# Swapping side chains on a nanobody against a phage repressor domain

The target is the bacteriophage CI repressor N-terminal domain-containing protein from Alphaproteobacteria.

Target sequence: MVKRDISASNSSSTIVTIDDLAAHFGVSRSTVKNWYHRDGVIRPCIAIGNVVRFDLAECEQRLLARSRKSHKSAE

Starting nanobody, numbered sequentially along the chain: QVQLQESGGGLVQPGGSLRLSCAASGSIISKHNNGWYRQDPGKGRELVALINSGGSIYYAGSVKGRFTISRDNAKNTVYLEMSSLKPEDTAVYYCNAYRFSDEGGLNAFWGQGTQVTVSS

Modelled complex:
Amino acid sequence: MVKRDISASNSSSTIVTIDDLAAHFGVSRSTVKNWYHRDGVIRPCIAIGNVVRFDLAECEQRLLARSRKSHKSAE
Amino acid sequence: QVQLQESGGGLVQPGGSLRLSCAASGSIISKHNNGWYRQDPGKGRELVALINSGGSIYYAGSVKGRFTISRDNAKNTVYLEMSSLKPEDTAVYYCNAYRFSDEGGLNAFWGQGTQVTVSS
Repeated sequence: MVKRDISASNSSSTIVTIDDLAAHFGVSRSTVKNWYHRDGVIRPCIAIGNVVRFDLAECEQRLLARSRKSHKSAE
Repeated sequence: QVQLQESGGGLVQPGGSLRLSCAASGSIISKHNNGWYRQDPGKGRELVALINSGGSIYYAGSVKGRFTISRDNAKNTVYLEMSSLKPEDTAVYYCNAYRFSDEGGLNAFWGQGTQVTVSS
């Protein structure tokens, strides 16, 4: 089947700091740092020197995907 | 038991409008982050819009200016108002509600999805 290449719909990104992630998800800055440094569940899209930035949507997806263990789900 | 149920999907012409609803059993909407996601056949699930527990809103660039997320805490319902719909918006749309504990543990609930089809 011939693909249509007009569908470049993945251009949306919101690039945020660690503090922005903490405020957005309602957690402490330390929790976000643990997600990044200890757990490796989120990864920056920009890491140049002291500048570290994250794609909000990617982080949200990674955090939600991590919950596939025995975390509570709707019945 | 907490359950989320999406509704409002359907078939619509390009340029048309739809309003999706995500109703929760129990009073969980006001204390949670709520997202709308869509999934094309054969592709991964894409975040479309997000409203956090504090009311801050986020949109994917592909829908910004066309879609509006809102939350009615009294009705335990999250909405996605979609306008100027395009064929590429065709997907199954899912809602969720989630929150993190102080130590970063996740509690999340997902709906079963509602089909949106934009076709002439």

Every structure and every effect on binding here is a computational prediction, with nothing measured.

## Asp102 to Thr, Gly104 to Ser, Leu106 to Phe

Predicted binding for this design seems weaker than for the running best, the starting nanobody. In the binder's CDR3, Asp102 hydrogen-bonds through its backbone to target Thr31, Gly104 grazes target Thr31 and Trp35, and Leu106 rests against target Leu64 and Ser67. The variant has no reliable pose, leaving the cause open.

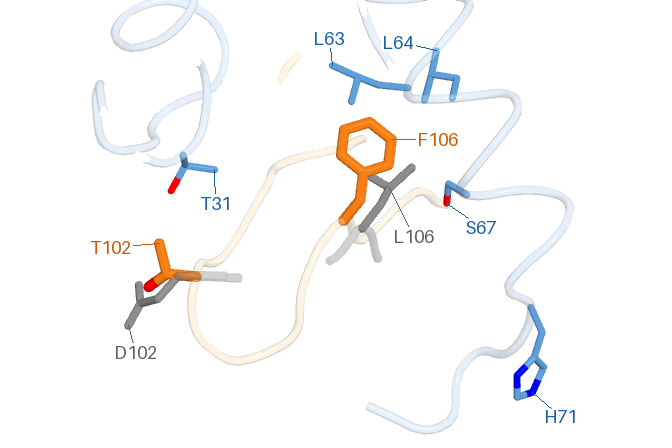
Leu106 to Phe and Asp102 to Thr near target Thr31, Leu64 and Ser67, with old side chains gray, new ones orange and target residues blue. Here and below, any dashes link polar atoms that lie close in one sampled model; the text follows the consensus of the predictions, so the two can differ.

## Gly104 to Ser, Leu106 to Met

Against the running best, this pair likely loses on predicted binding. Serine may restrict a loop that needs glycine's flexibility, or methionine may sit less neatly on target Leu64. With the placement uncertain, either could be responsible.

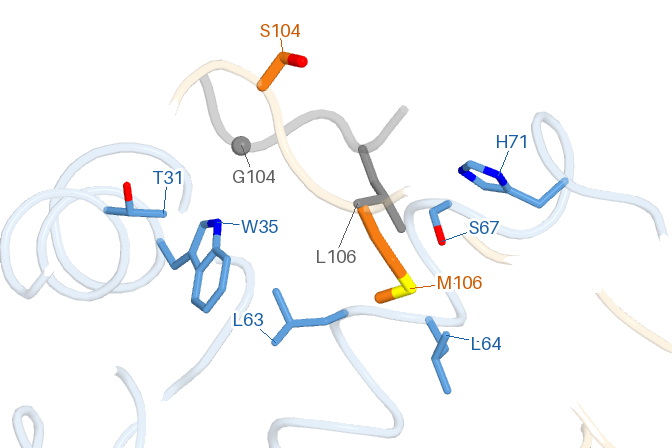
Leu106 to Met and Gly104 to Ser near target Thr31, Trp35, Leu64 and Ser67.

## Leu50 to Tyr, Asp102 to Glu

This mutant is computed to be affinity-reducing. Leu50, in CDR2, lies against target His24, where a tyrosine ring may be too large. Glu102 keeps the charge but lengthens the side chain near target Thr31. No dependable model of the new contacts emerges.

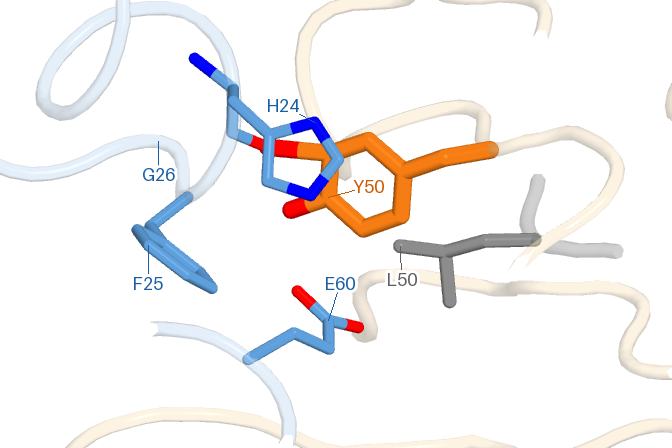
Leu50 to Tyr near target His24, Phe25, Gly26 and Glu60.

## Leu50 to Ile, Leu106 to Ile

Modelled binding seems lower with these swaps than for the running best, and the pose becomes uncertain. Isoleucine is as greasy as leucine but branches closer to the backbone. Shape may therefore matter against target His24, target Leu64 or both.

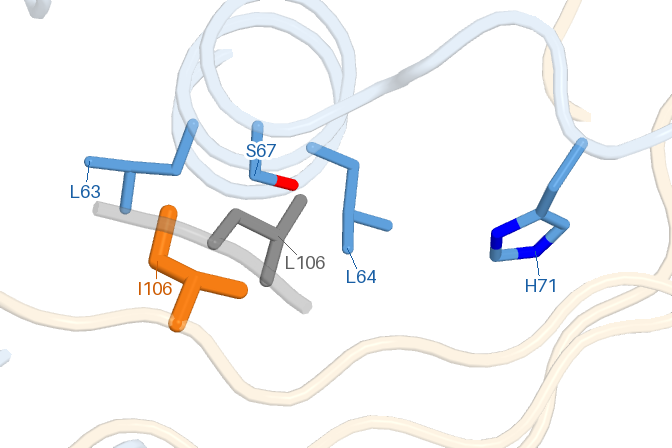
Leu106 to Ile near target Leu63, Leu64, Ser67 and His71.

## Phe100 to Leu, Ser101 to Asn

These swaps are predicted to lose to the running best. Phe100, in CDR3, nestles among target Phe25, Val27, Trp35 and Leu63, while Ser101 only skims target Val27. Leucine plausibly covers less of that hydrophobic patch, though there is no firm pose to check.

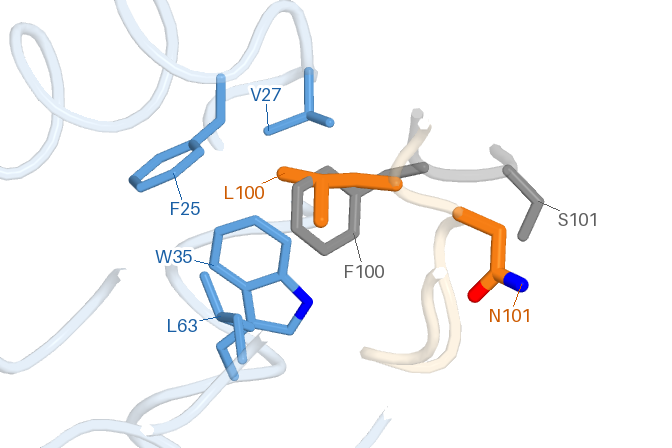
Phe100 to Leu and Ser101 to Asn near target Phe25, Val27, Trp35 and Leu63.

## Leu50 to Asn, Asp102 to Lys, Ala108 to Leu

The prediction classes this design as affinity-enhancing, and all three swaps carry forward in the new running best. Position 50 trades packing on target His24 for a hydrogen bond to target Glu60, a natural partner for asparagine's amide. Lys102 keeps the backbone bond to target Thr31, which needs no particular side chain. Leu108, in CDR3, just reaches target Leu64 and Ser67, where alanine had no lasting contact.

The binder also shifts, and its framework Tyr37 comes off target Leu64. The new hydrogen bond is an appealing explanation, but no swap is tested alone.

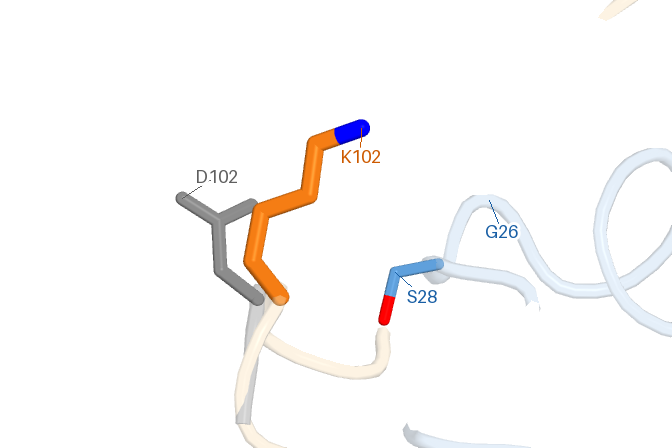
Asp102 to Lys near target Gly26 and Ser28, with the old binder laid onto the new pose.

## Ser56 to Gln, Leu108 to His

Computed binding for this pair appears weaker than for the running best. Ser56, in CDR2, has no regular target contact to lose. Histidine at 108 may be a poorer neighbor than leucine for the greasy target Leu64, but the variant cannot be placed with confidence.

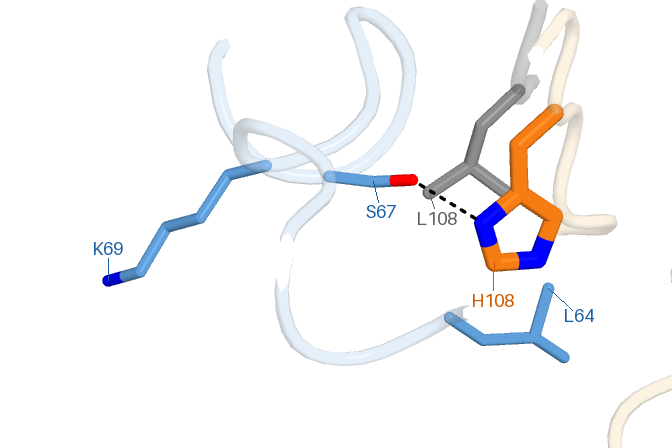
Leu108 to His near target Leu64, Ser67 and Lys69.

## Tyr98 to Met, Phe100 to Gly

Against the running best, this design is expected to lose badly on binding. Tyr98, in CDR3, presses against target Phe25, Glu60 and Leu64 and hydrogen-bonds to Glu60. Methionine has neither its ring nor its hydroxyl, and glycine leaves no side chain for the hydrophobic patch under Phe100. No reliable pose remains, probably because two central anchors go at once.

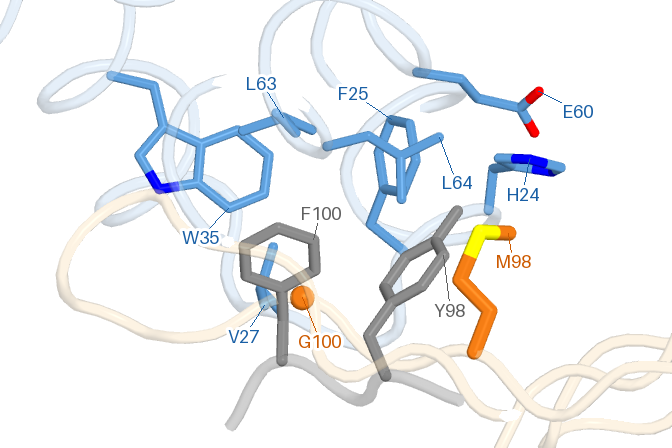
Phe100 to Gly and Tyr98 to Met near target Phe25, Trp35, Glu60 and Leu64.

## Gly54 to Asn, Phe109 to Leu

This mutant is predicted to be affinity-reducing. Neither position 54 in CDR2 nor 109 in CDR3 keeps steady contact with the target, before or after, so the contacts do not explain the loss.

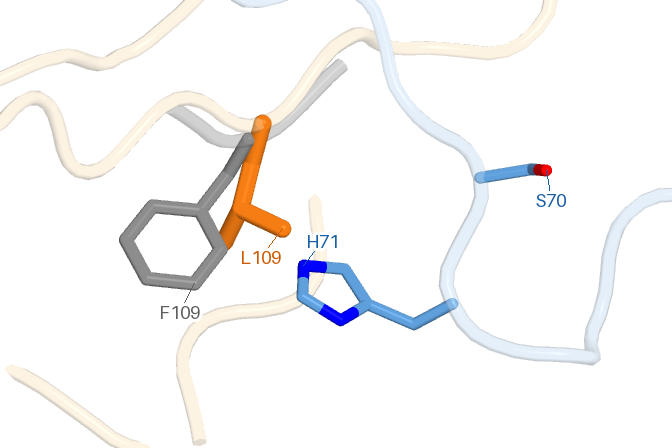
Phe109 to Leu near target Ser70 and His71.

## Asn50 to Tyr, Phe100 to Met

Predicted binding seems lower here than for the running best. Tyrosine replaces the small amide that bonds to target Glu60, and methionine puts a flexible chain where a flat ring meets target Phe25 and Trp35. Either might loosen the fit, and the resulting pose is uncertain.

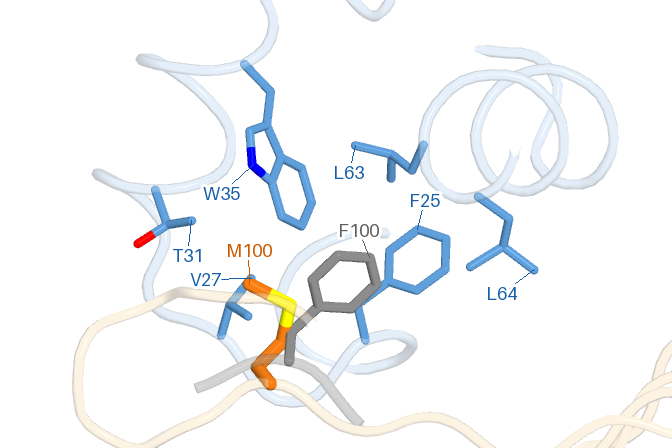
Phe100 to Met near target Phe25, Val27, Trp35 and Leu63, with the variant laid onto the earlier design's pose.

## Asn50 to Tyr, Tyr58 to Arg

In the prediction, this pair loses to the running best by a wide margin. Again the amide bonded to target Glu60 goes. Tyr58, in CDR2, leans on target Ala57, which offers arginine no charge to pair with. That mismatch may add to the cost, though no trustworthy pose shows it.

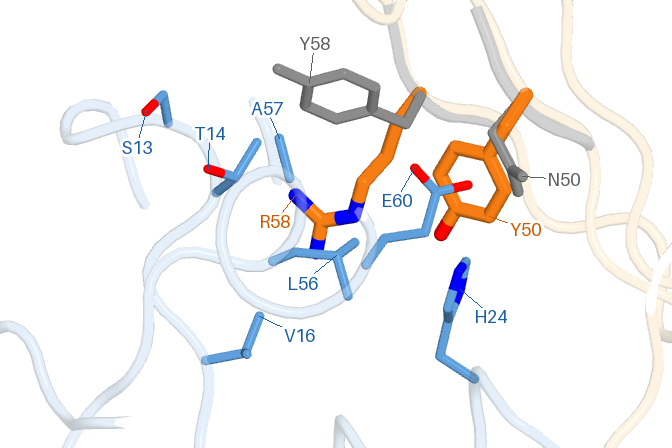
Tyr58 to Arg and Asn50 to Tyr near target Thr14, His24, Ala57 and Glu60, with the variant laid onto the earlier design's pose.

## Asn52 to Gln, Phe100 to Trp, Leu108 to Tyr

This design is computed to be strongly affinity-reducing. Asn52, in CDR2, sits against target His24 and hydrogen-bonds to both its backbone and its side chain, a geometry that a longer amide could upset. The other swaps add bulk by target Trp35 and Leu64. Crowding is plausible, but the new arrangement is unresolved.

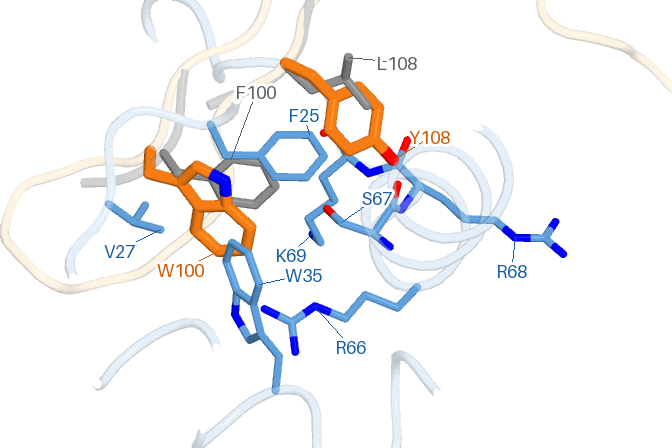
Phe100 to Trp and Leu108 to Tyr near target Phe25, Trp35 and Ser67, with the variant laid onto the earlier design's pose.

## Ser101 to Thr, Phe109 to Ile

Modelled binding for this pair looks weaker than for the running best, with no settled pose. Ser101 merely brushes target Val27 and Phe109 has no consistent contact, so the interface offers little explanation. Two beta-branched residues might alter the shape of CDR3.

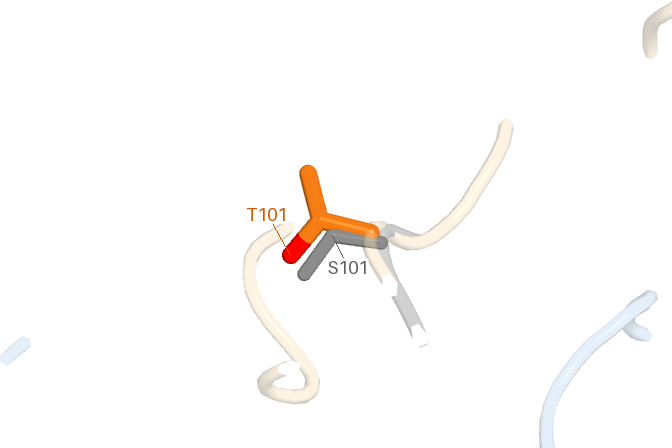
Ser101 to Thr, with no target residue close enough to be drawn.

## Leu106 to Glu, Phe109 to Tyr

Against the running best, these swaps likely lose on computed binding. Glutamate brings a negative charge to the spot where Leu106 meets target Leu64 and Ser67, which may be unwelcome. Tyr109 adds a hydroxyl at a position without stable contacts. The pose is too doubtful to separate their effects.

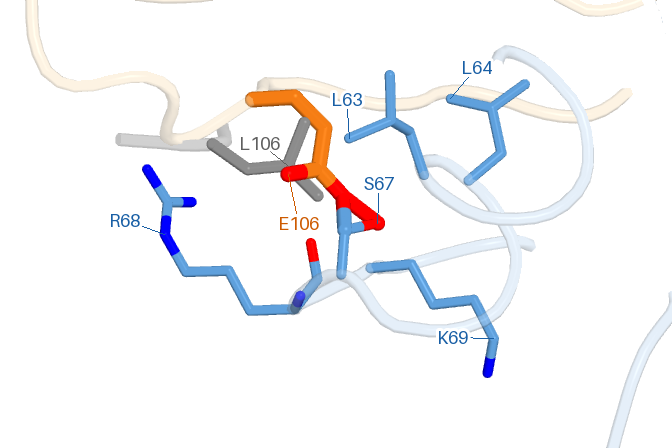
Leu106 to Glu near target Leu64, Ser67, Arg68 and Lys69.

## Lys102 to Asp, Leu106 to Arg

This mutant is predicted to be affinity-enhancing, and it becomes the running best with both swaps. The pose shifts. Where Lys102 offered only a backbone bond to target Thr31, the restored Asp102 sits against target Val27 and Ser28 and hydrogen-bonds to Thr31 and to both the backbone and side chain of Ser28. A short carboxylate suits such hydroxyl and backbone donors.

Arg106 gives up leucine's packing for a hydrogen bond to the backbone of target Leu64. Arginine is a long-reaching donor, unlike the other residues tried there. Asp102 made fewer contacts in the starting design, so its new network probably depends on the changed surroundings.

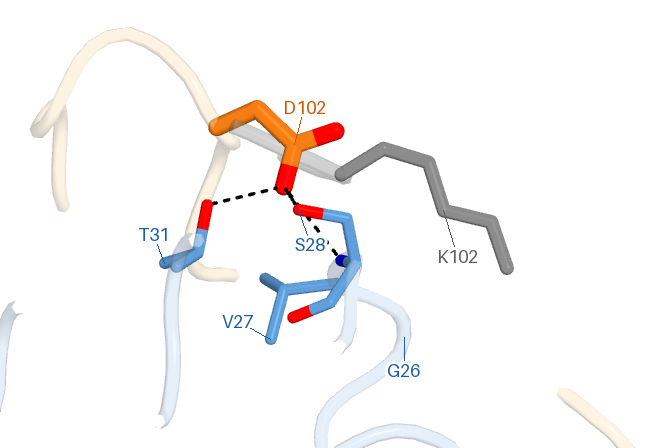
Lys102 to Asp near target Gly26, Val27, Ser28 and Thr31.

## Tyr98 to Phe, Leu108 to Ile

Predicted binding for this design seems far lower than for the running best. Phenylalanine keeps the ring at 98 but lacks the hydroxyl that bonds to target Glu60. Isoleucine reshapes position 108, which by now packs against target Leu64. The missing hydroxyl is a good suspect, though the swaps come together and yield no credible pose.

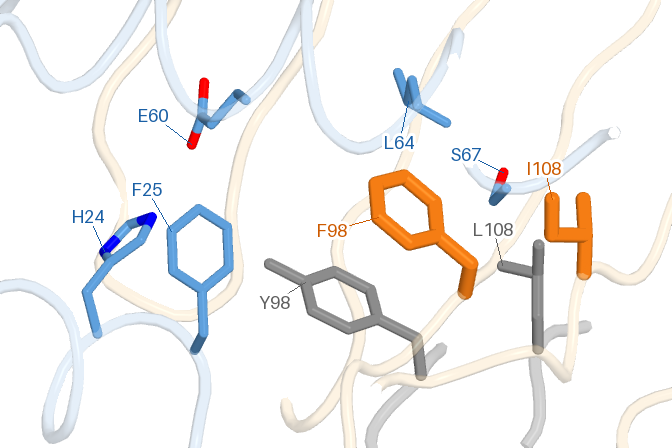
Tyr98 to Phe and Leu108 to Ile near target Phe25, Glu60, Leu64 and Ser67.

## Asn50 to Tyr, Asn52 to Ala, Tyr58 to Ser

This trio is expected to lose heavily to the running best on binding. It removes the amides that bond to target Glu60 and the backbone of target His24, plus the ring now resting on target Thr14 and Leu56. Stripping so much from CDR2 probably explains why no convincing pose is found.

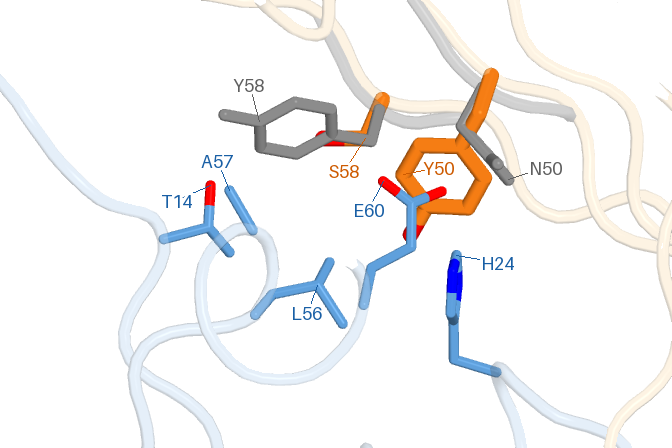
Tyr58 to Ser and Asn50 to Tyr near target Thr14, His24, Leu56 and Glu60, with the variant laid onto the earlier design's pose.

## Asn33 to Leu, Ser101 to Tyr

The prediction rates this mutant affinity-enhancing, and both swaps join the running best. In CDR1, position 33 exchanges a hydrogen bond to the backbone of target His24 for packing against target His24 and Phe25, rings that suit leucine's nonpolar surface. Tyr101 reaches target His71, whereas serine only grazed target Val27 and Thr31.

Elsewhere, binder Asn50 gains a bond to target His24 and Phe100 gains contact with target Leu64. The benefit plausibly comes from broader packing, but cannot be assigned to one swap.

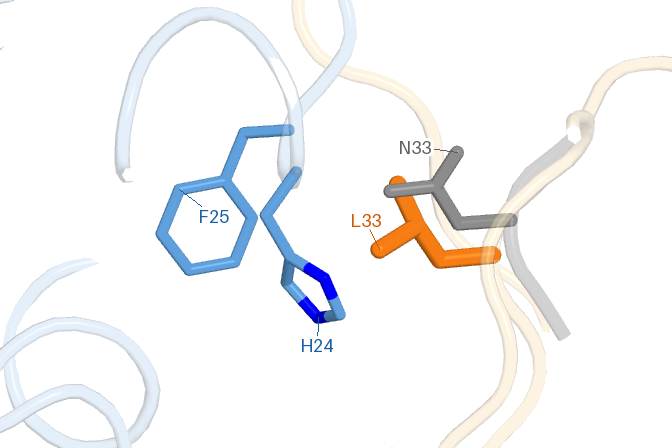
Asn33 to Leu near target His24 and Phe25.

## Tyr98 to Ile, Leu108 to Tyr

Computed binding for this pair seems much weaker than for the running best. Ile98 keeps contact with target Leu64 but loses Phe25 and Glu60, including the hydrogen bond. Tyr108 leaves target Leu64 and only brushes Ser67.

The binder shifts, bringing its Tyr37 onto target Leu64 and its Arg106 onto target Arg66, while Phe100 slips off Leu64. The new contacts apparently do not make up for the lost ones.

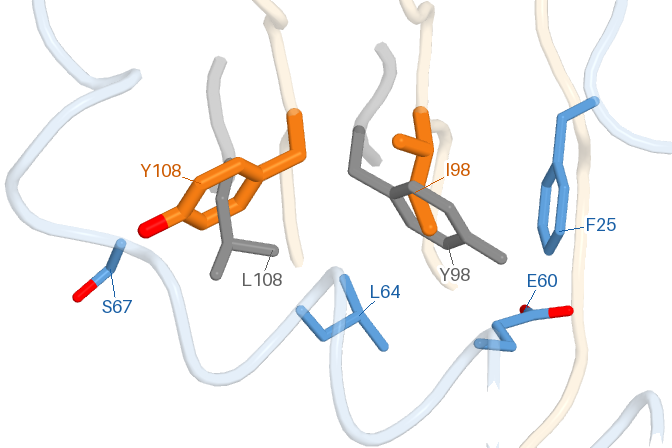
Tyr98 to Ile and Leu108 to Tyr near target Phe25, Glu60, Leu64 and Ser67.

## What this target wants

The overall best design differs from the start by Asn33 to Leu, Leu50 to Asn, Ser101 to Tyr, Leu106 to Arg and Ala108 to Leu. It is predicted to bind far better, with a confidently modelled interface.

Final sequence: QVQLQESGGGLVQPGGSLRLSCAASGSIISKHLNGWYRQDPGKGRELVANINSGGSIYYAGSVKGRFTISRDNAKNTVYLEMSSLKPEDTAVYYCNAYRFYDEGGRNLFWGQGTQVTVSS

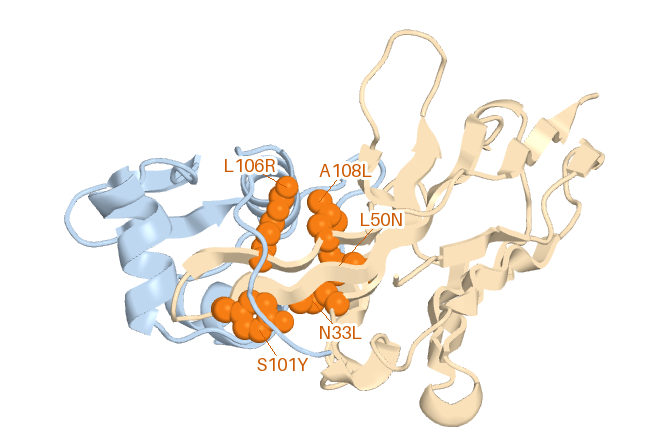
The final complex, with the target pale blue, the binder pale orange and side chains that differ from the start as orange spheres.

The predictions favor aromatic anchors on the target's hydrophobic face. Binder Phe100 covers target Phe25, Trp35, Leu63 and Leu64, and Tyr98 adds both packing and a bond to target Glu60. Leucines at 33 and 108 extend the nonpolar contact. Binder Leu47 and Tyr58 rest on target Ala57, with Tyr58 also covering Thr14 and Leu56.

Around this core, they favor well-placed hydrogen bonds. Target Glu60 takes donors from binder Tyr37, Asn50 and Tyr98, target His24 pairs with the short amides of Asn50 and Asn52, and target Ser28 and Thr31 meet binder Asp102. Binder Arg106 bonds to the backbone of target Leu63 and Leu64, despite the like charge of nearby target Arg68. Binder Tyr101 and Glu103 engage target His71.

The predictions argue against replacing Tyr98 or Phe100, putting tyrosine at 50, disturbing Asn52 or Tyr58, or trading away Leu108. Every design that does so fares worse, as does every change to Gly104 or Phe109. Since swaps always come in groups, these are patterns across designs, and the share of any single residue remains an inference.